Interviewer: The target is V-type ATP synthase subunit F from a Nitrososphaerales archaeon: MSIVVLGDEFFVTNFRLAGISGHVVKNEEEARDKIEDLIKEEKCKIVVISESMAIKLKKDREKWRGKVYPIFAIVPGLEGPKGERLHELYFLVSQAVGVKLKLE

The starting minibinder is: SKKEELILFFSAIAAIAKNLAPISDNKEELEKLANESEAKAKAVKSGSVKDEIEADEKTFKEALSFLKEFI

Structure prediction before any mutation:
């Protein structure tokens, strides 16, 4: 289970149809709990989340930055408020920089 | 719809490849995959319908299979 998708049922179901493992979470608290379990298991390399979920988990992702895995892949959502696209771009850049710095 | 699904799938491949490339021994291959997947998602999103749905689904599955070799 190297790639895990986290999100609502619609988000997860679309990826499951494409053959990518997913776990339905109702909110950022459930996502946080699942991500912490994935970290403990040490089998997951990539966590795929929507842009809106990534914003909600920003502080949590900073807390986890001491680890190489899992890497967070943020998908530009077909859902979510349009006014958050600038925040989404900012978070994508911040995550990429954070991953690179930790490897050094 | 199938169009929306394809946009989501190619965006996911691009996002994964972009974040994996800096820490991989295969940076150049992953950067190429990311760029190609991003371009494909953009082409599908813009309503450019020159690509067939079935062919695009095959392209996605090949891209995913290739990406999994680096994870």
């Amino acid at each position: 289970m190297s790639i895990v998708v986290l999100g609502d049922e619609f988000f997860v179901t679309n990826f499951r149809l494409a053959g990518i493992s997913g776990h339905v979470v109702k909110n950022e608290e459930e996502a946080r709990d699942k991500i912490e379990d994935l970290i403990k298991e040490e089998k997951c390399k990539i966590v795929v989340i929507s842009e809106s979920m990534a914003i909600k988990l920003k502080k949590d992702r900073e807390k986890w930055r001491g680890k190489v895995y899992p890497i967070f892949a943020i998908v530009p959502g077909l859902e979510g408020p349009k006014g958050e696209r600038l925040h989404e771009l900012y978070f994508l850049v911040s995550q990429a920089v954070g991953v690179k710095l930790k490897l050094e | 719809s199938k169009k929306e699904e394809l946009i989501l799938f190619f965006s996911a491949i691009a996002a994964i490849a972009k974040n994996l490339a800096p820490i991989s021994d295969n940076k150049e291959e992953l950067e190429k995959l990311a760029n190609e997947s991003e371009a494909k998602a953009k082409a599908v999103k813009s309503g450019s319908v020159k690509d067939e749905i079935e062919a695009d689904e095959k392209t996605f599955k090949e891209a995913l299979s290739f990406l999994k070799e680096f994870i």

What is the site like?

Designer: It is largely hydrophobic, spanning target helix residues such as Phe15 and Ala18, strand residues such as Ile46 and Ala73, and a loop from Pro76 to Pro81. The three-helix binder starts without a reliable pose. All structures and changes in binding here are predictions, not measurements.

Interviewer: What does Ile23→Met/Leu64→Ile do, in binder helices 1 and 3?

Designer: It underperforms in silico. Neither design docks convincingly, so contacts cannot say why. The start remains the reference, the design each new mutant builds on and is compared with.

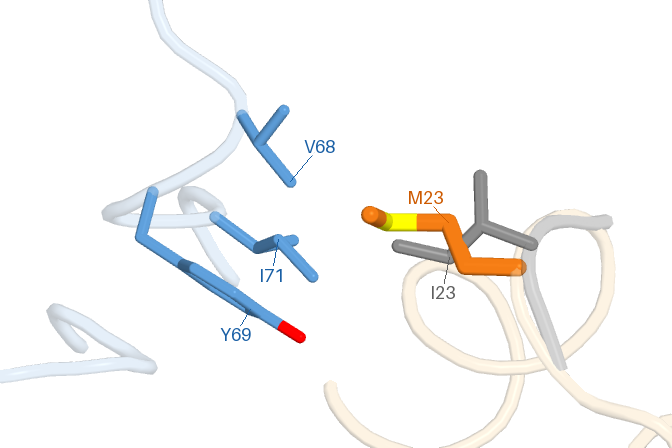
Ile23→Met near target Val68, Tyr69 and Ile71, with the old binder laid onto the new pose, the old side chain gray, the new orange and target residues blue. In every panel, a dashed line is a polar contact in that particular model; the text goes by what most predictions agree on, which may be fewer bonds.

Interviewer: And Glu5→Gln, early in helix 1?

Designer: That is a predicted gain and becomes the reference. A credible pose appears, with Gln5 packing against target Asn14 and hydrogen-bonding to it. An amide can donate hydrogen bonds where a carboxylate cannot, which may explain the gain.

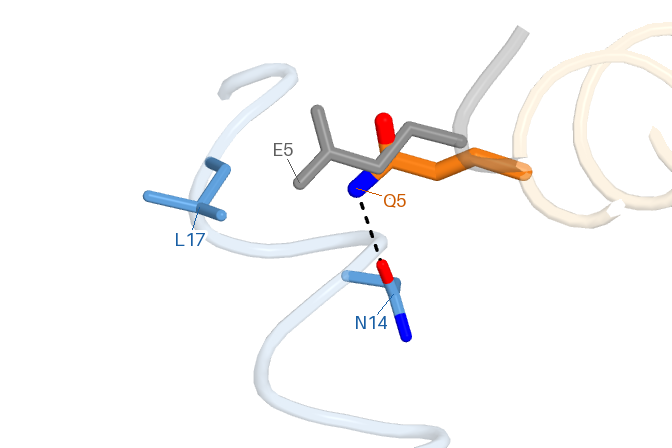
Glu5→Gln beside target Asn14 and Leu17.

Interviewer: What about Phe60→Met, in helix 3?

Designer: It is a poorer predicted binder. Phe60 rests against target Ala18, and with methionine the pose becomes uncertain. The rigid ring may brace the interface better than a flexible chain.

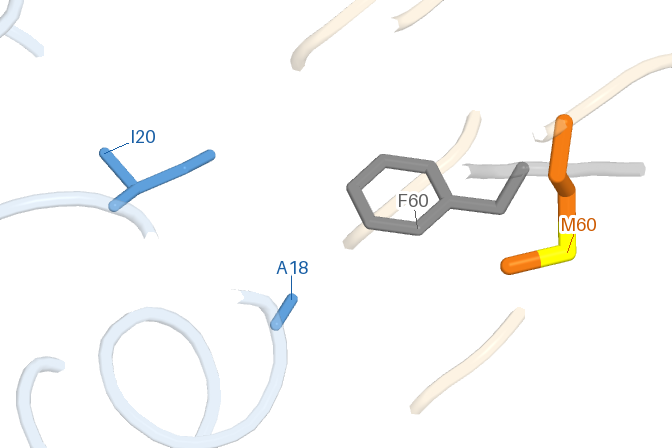
Phe60→Met laid onto the earlier pose, near target Ala18 and Ile20.

Interviewer: Back in helix 1, Ala12→Arg?

Designer: A large predicted loss. Ala12 sits against target Phe15, and the mutant has no dependable placement. A long, charged side chain probably cannot fit this hydrophobic spot.

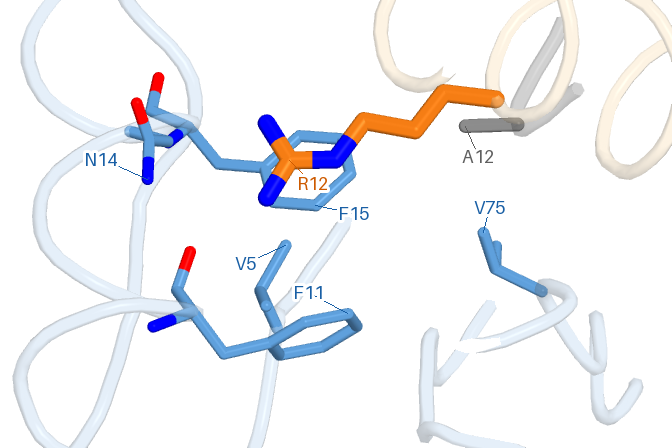
Ala12→Arg laid onto the earlier pose, near target Phe11, Phe15 and Val75.

Interviewer: How does Leu20→Phe fare, further along?

Designer: Predicted binding is about unchanged, so leucine stays. Leu20 touches target Ile46 and Ile71, whereas the ring meets target Lys45 and Ile46, and binder Ile16 picks up target Ile3. It looks like an even trade of packing.

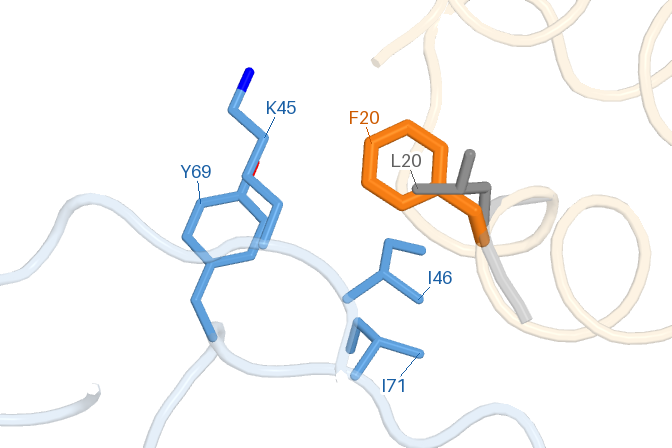
Leu20→Phe near target Lys45, Ile46 and Ile71, with the old binder laid onto the new pose.

Interviewer: And Ser11→Arg, in the middle of that helix?

Designer: It outperforms in silico and is carried forward. Serine only grazes target Val75 and Pro76. Arginine lies against Pro76 and hydrogen-bonds to the target backbone at Pro76 and Gly77, its length apparently bringing donors within reach of the loop's carbonyls.

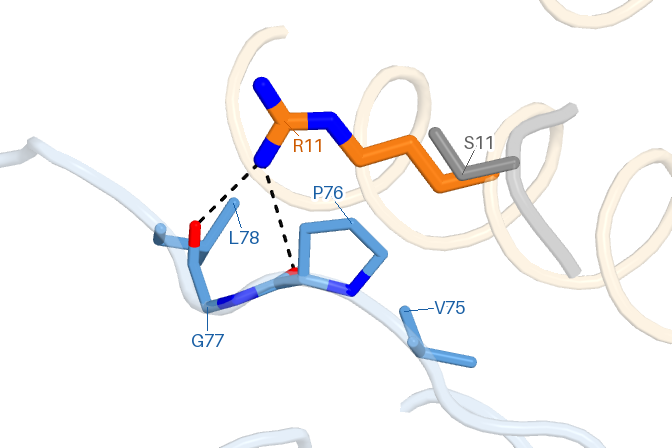
Ser11→Arg beside target Val75, Pro76, Gly77 and Leu78.

Interviewer: Ile7→Met, a turn earlier?

Designer: That mutant is expected to be a weaker binder. Both side chains touch target Leu78, and binder Leu8 even gains contact with target Asn14, so the contacts leave the loss unexplained.

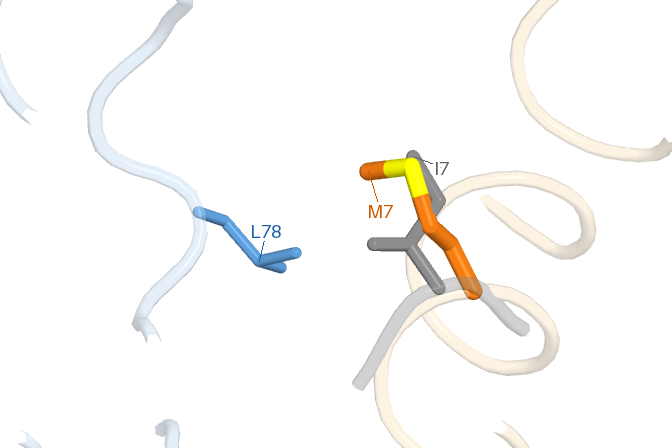
Ile7→Met beside target Leu78.

Interviewer: What happens with Asn19→Glu, also in helix 1?

Designer: It is a better predicted binder and the new reference. Asparagine touches only target Ile71, while glutamate extends along that strand to Phe72 and Ala73. The longer reach may outweigh binder Phe60 losing contact with target Ala18.

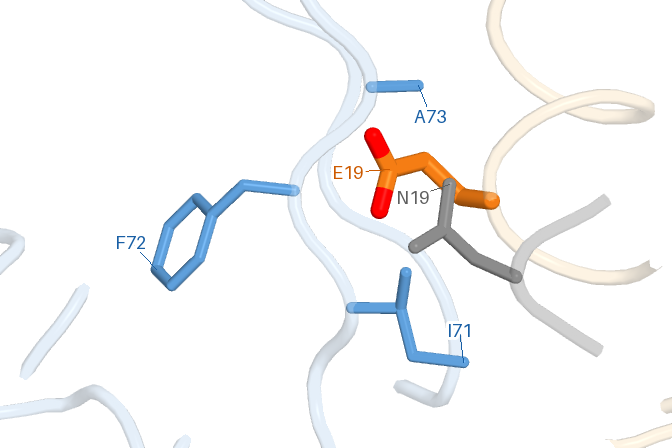
Asn19→Glu alongside target Ile71, Phe72 and Ala73.

Interviewer: And Ile23→Leu, a turn later?

Designer: It performs about the same in silico and is not kept. Leucine settles against target Ile71, which isoleucine merely brushes, but the closer contact brings no evident benefit.

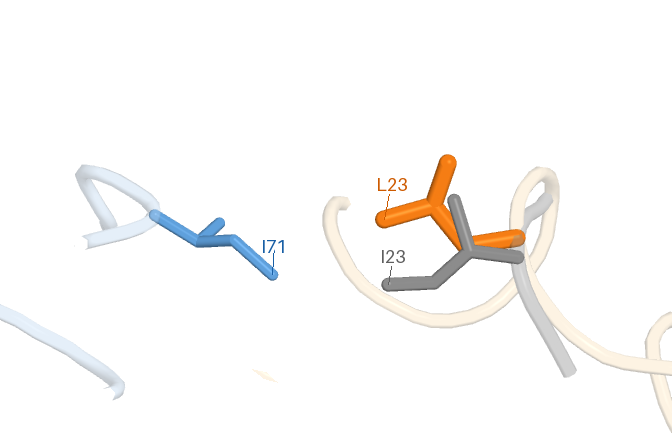
Ile23→Leu beside target Ile71.

Interviewer: What about the same swap mid-helix, Ile16→Leu?

Designer: The predicted loss is large. Ile16 nestles against target Ile46 and Val48; leucine keeps the former but trades Val48 for Ala73. The two side chains are equal in size, so the position of the branch probably matters here.

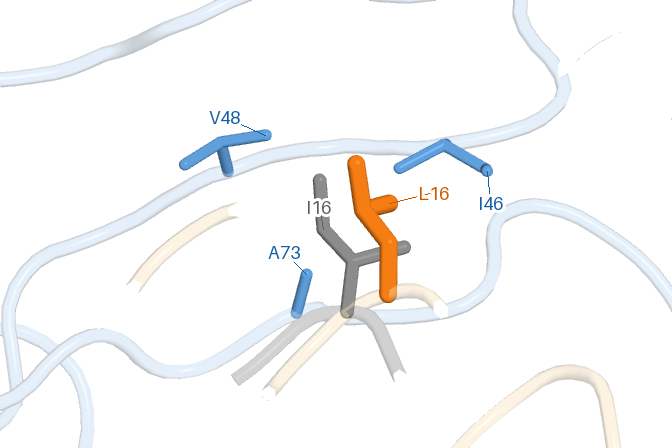
Ile16→Leu among target Ile46, Val48 and Ala73.

Interviewer: Next door, Ala15→Phe?

Designer: It is a far poorer predicted binder. Ala15 lies against target Ala73, and with phenylalanine no trustworthy pose emerges. Helix and strand likely approach too closely to admit a ring.

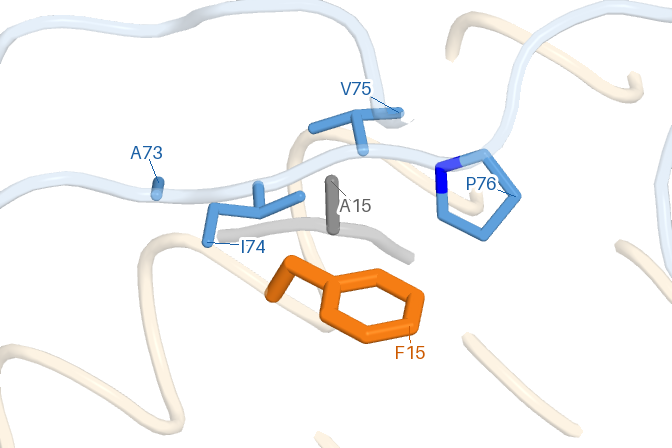
Ala15→Phe near target Ala73, Ile74, Val75 and Pro76.

Interviewer: How about Leu20→Arg?

Designer: It underperforms badly in silico. Leu20 contacts target Ile46 in the reference, and arginine leaves the docking unresolved. Since phenylalanine is tolerated here, charge seems a likelier problem than bulk.

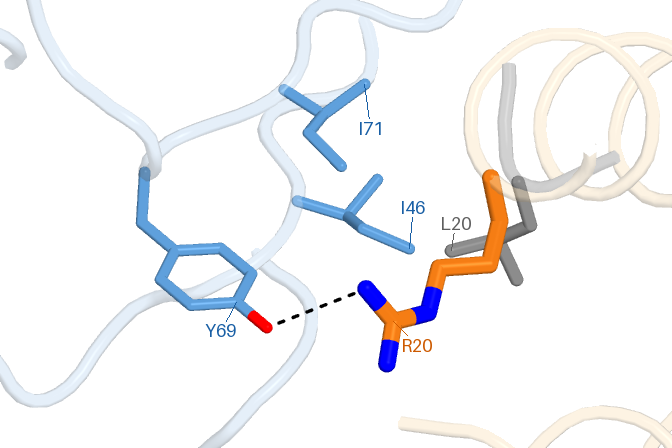
Leu20→Arg near target Ile46, Tyr69 and Ile71.

Interviewer: And Phe9→Leu/Pro22→Lys, both in helix 1?

Designer: Together they give a predicted gain and join the reference. Leu9 keeps the ring's contacts with target Phe15 and Ala18 but drops Asn14, and binder Lys61 loses target Ala18. Neither residue at binder position 22 steadily touches the target. Leucine may fit better, or removing proline may steady the helix, but neither swap can be credited alone.

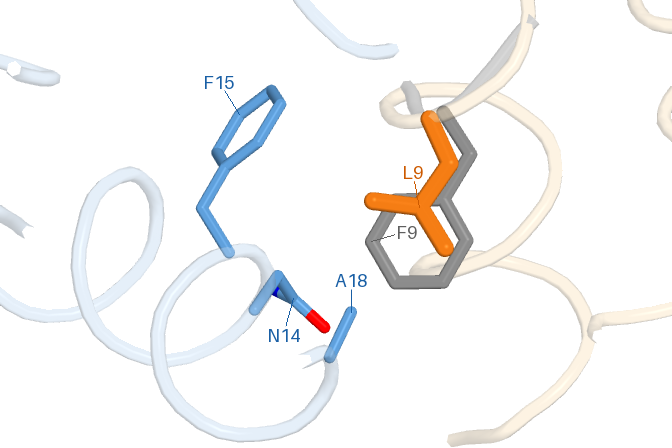
Phe9→Leu beside target Asn14, Phe15 and Ala18.

Interviewer: What does Ile71→Ala do at the binder's tail?

Designer: It brings a predicted loss. Isoleucine covers target Ile3, Lys45 and Ile46; alanine keeps only Lys45, adding a hydrogen bond through its own backbone. Binder Ile23 gains target Tyr69, but binder Glu4 and Leu8 lose target Phe10 and Phe11, respectively. The new contacts apparently cannot replace the lost packing.

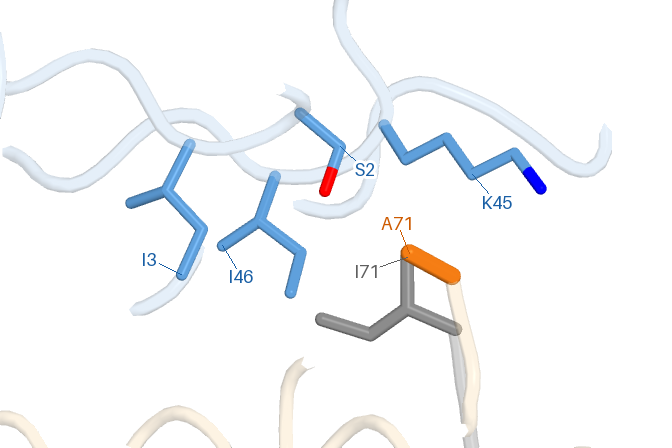
Binder Ile71→Ala near target Ser2, Ile3, Lys45 and Ile46.

Interviewer: And Val44→Leu/Leu64→Ala, in helices 2 and 3?

Designer: This is expected to be a much weaker binder. Position 44 has no stable target contact either way, while shortening Leu64 removes its contact with target Ile20. Binder Ala12, Glu19 and Ile23 gain packing, but Glu4 loses target Phe10, and Gln5 loses its hydrogen bond and packing with target Asn14. The binder may be shifting, through either swap or both.

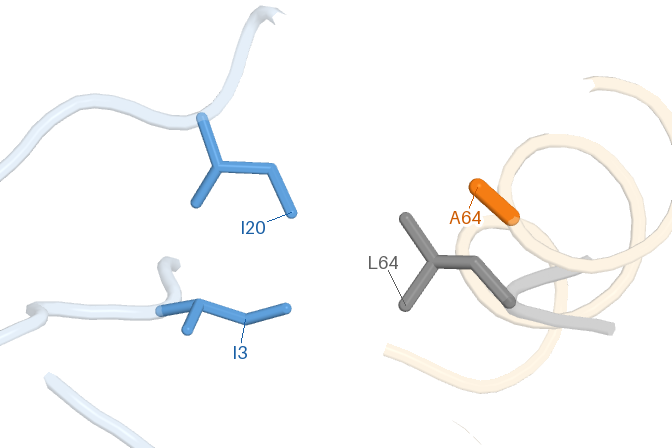
Leu64→Ala near target Ile3 and Ile20.

Interviewer: What about Glu4→Asn/Glu69→Lys, in helices 1 and 3?

Designer: Predicted binding stays about level, and the reference stands. Asn4 gives up glutamate's contacts with target Phe10 and Leu78, and binder position 69 makes no lasting contact before or after. Binder Arg11 loses its hydrogen bond to target Pro76, while Phe60 and Lys68 lose target Ile20 and Ile3, respectively. The contacts do not explain why this costs so little.

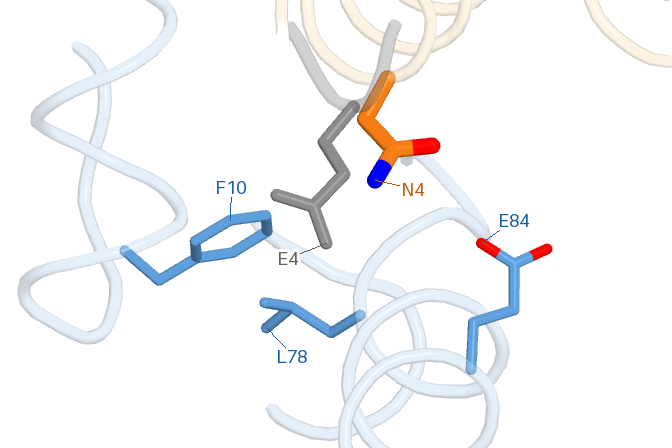
Glu4→Asn near target Phe10, Leu78 and Glu84.

Interviewer: Which design comes out best overall?

Designer: The one carrying Glu5→Gln/Phe9→Leu/Ser11→Arg/Asn19→Glu/Pro22→Lys. It is a far better predicted binder than the start, with a confidently modelled interface. Its sequence is: SKKEQLILLFRAIAAIAKELAKISDNKEELEKLANESEAKAKAVKSGSVKDEIEADEKTFKEALSFLKEFI

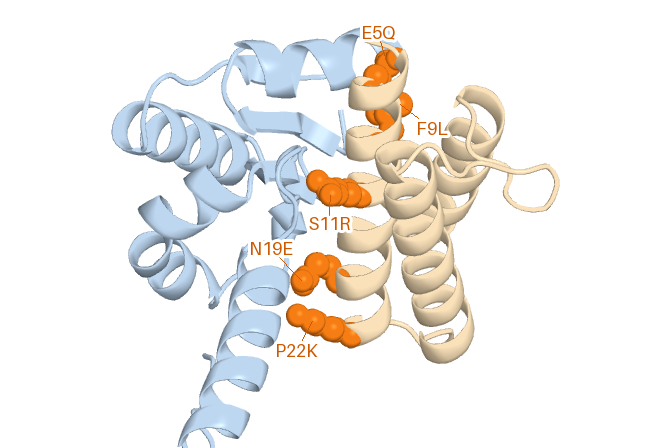
The whole final complex, with the target pale blue, the binder pale orange and side chains that differ from the start as orange spheres.

Interviewer: So what does this target want from a binder?

Designer: The predictions favor a closely fitted hydrophobic face on helix 1. That means small residues at 12 and 15, facing target Phe15 and Ala73, isoleucine at 16 against target Ile46 and Val48, and a nonpolar residue at 20. Binder Leu8 and Leu9 add packing around target Phe15.

Around that face, they favor polar side chains with reach: Gln5 bonding to the backbone of target Asn14, Arg11 to that of target Pro76 and Gly77, and Glu19 lying against target Ile71. Large hydrophobic residues complete the interface, with binder Phe60 and Leu64 on target Ile20, and binder Ile71 on target Ile3 and Ile46.

On the binder, they argue against bulk at 12 or 15, leucine at 16, arginine at 20, methionine at 7 or 60, and trimming the terminal isoleucine.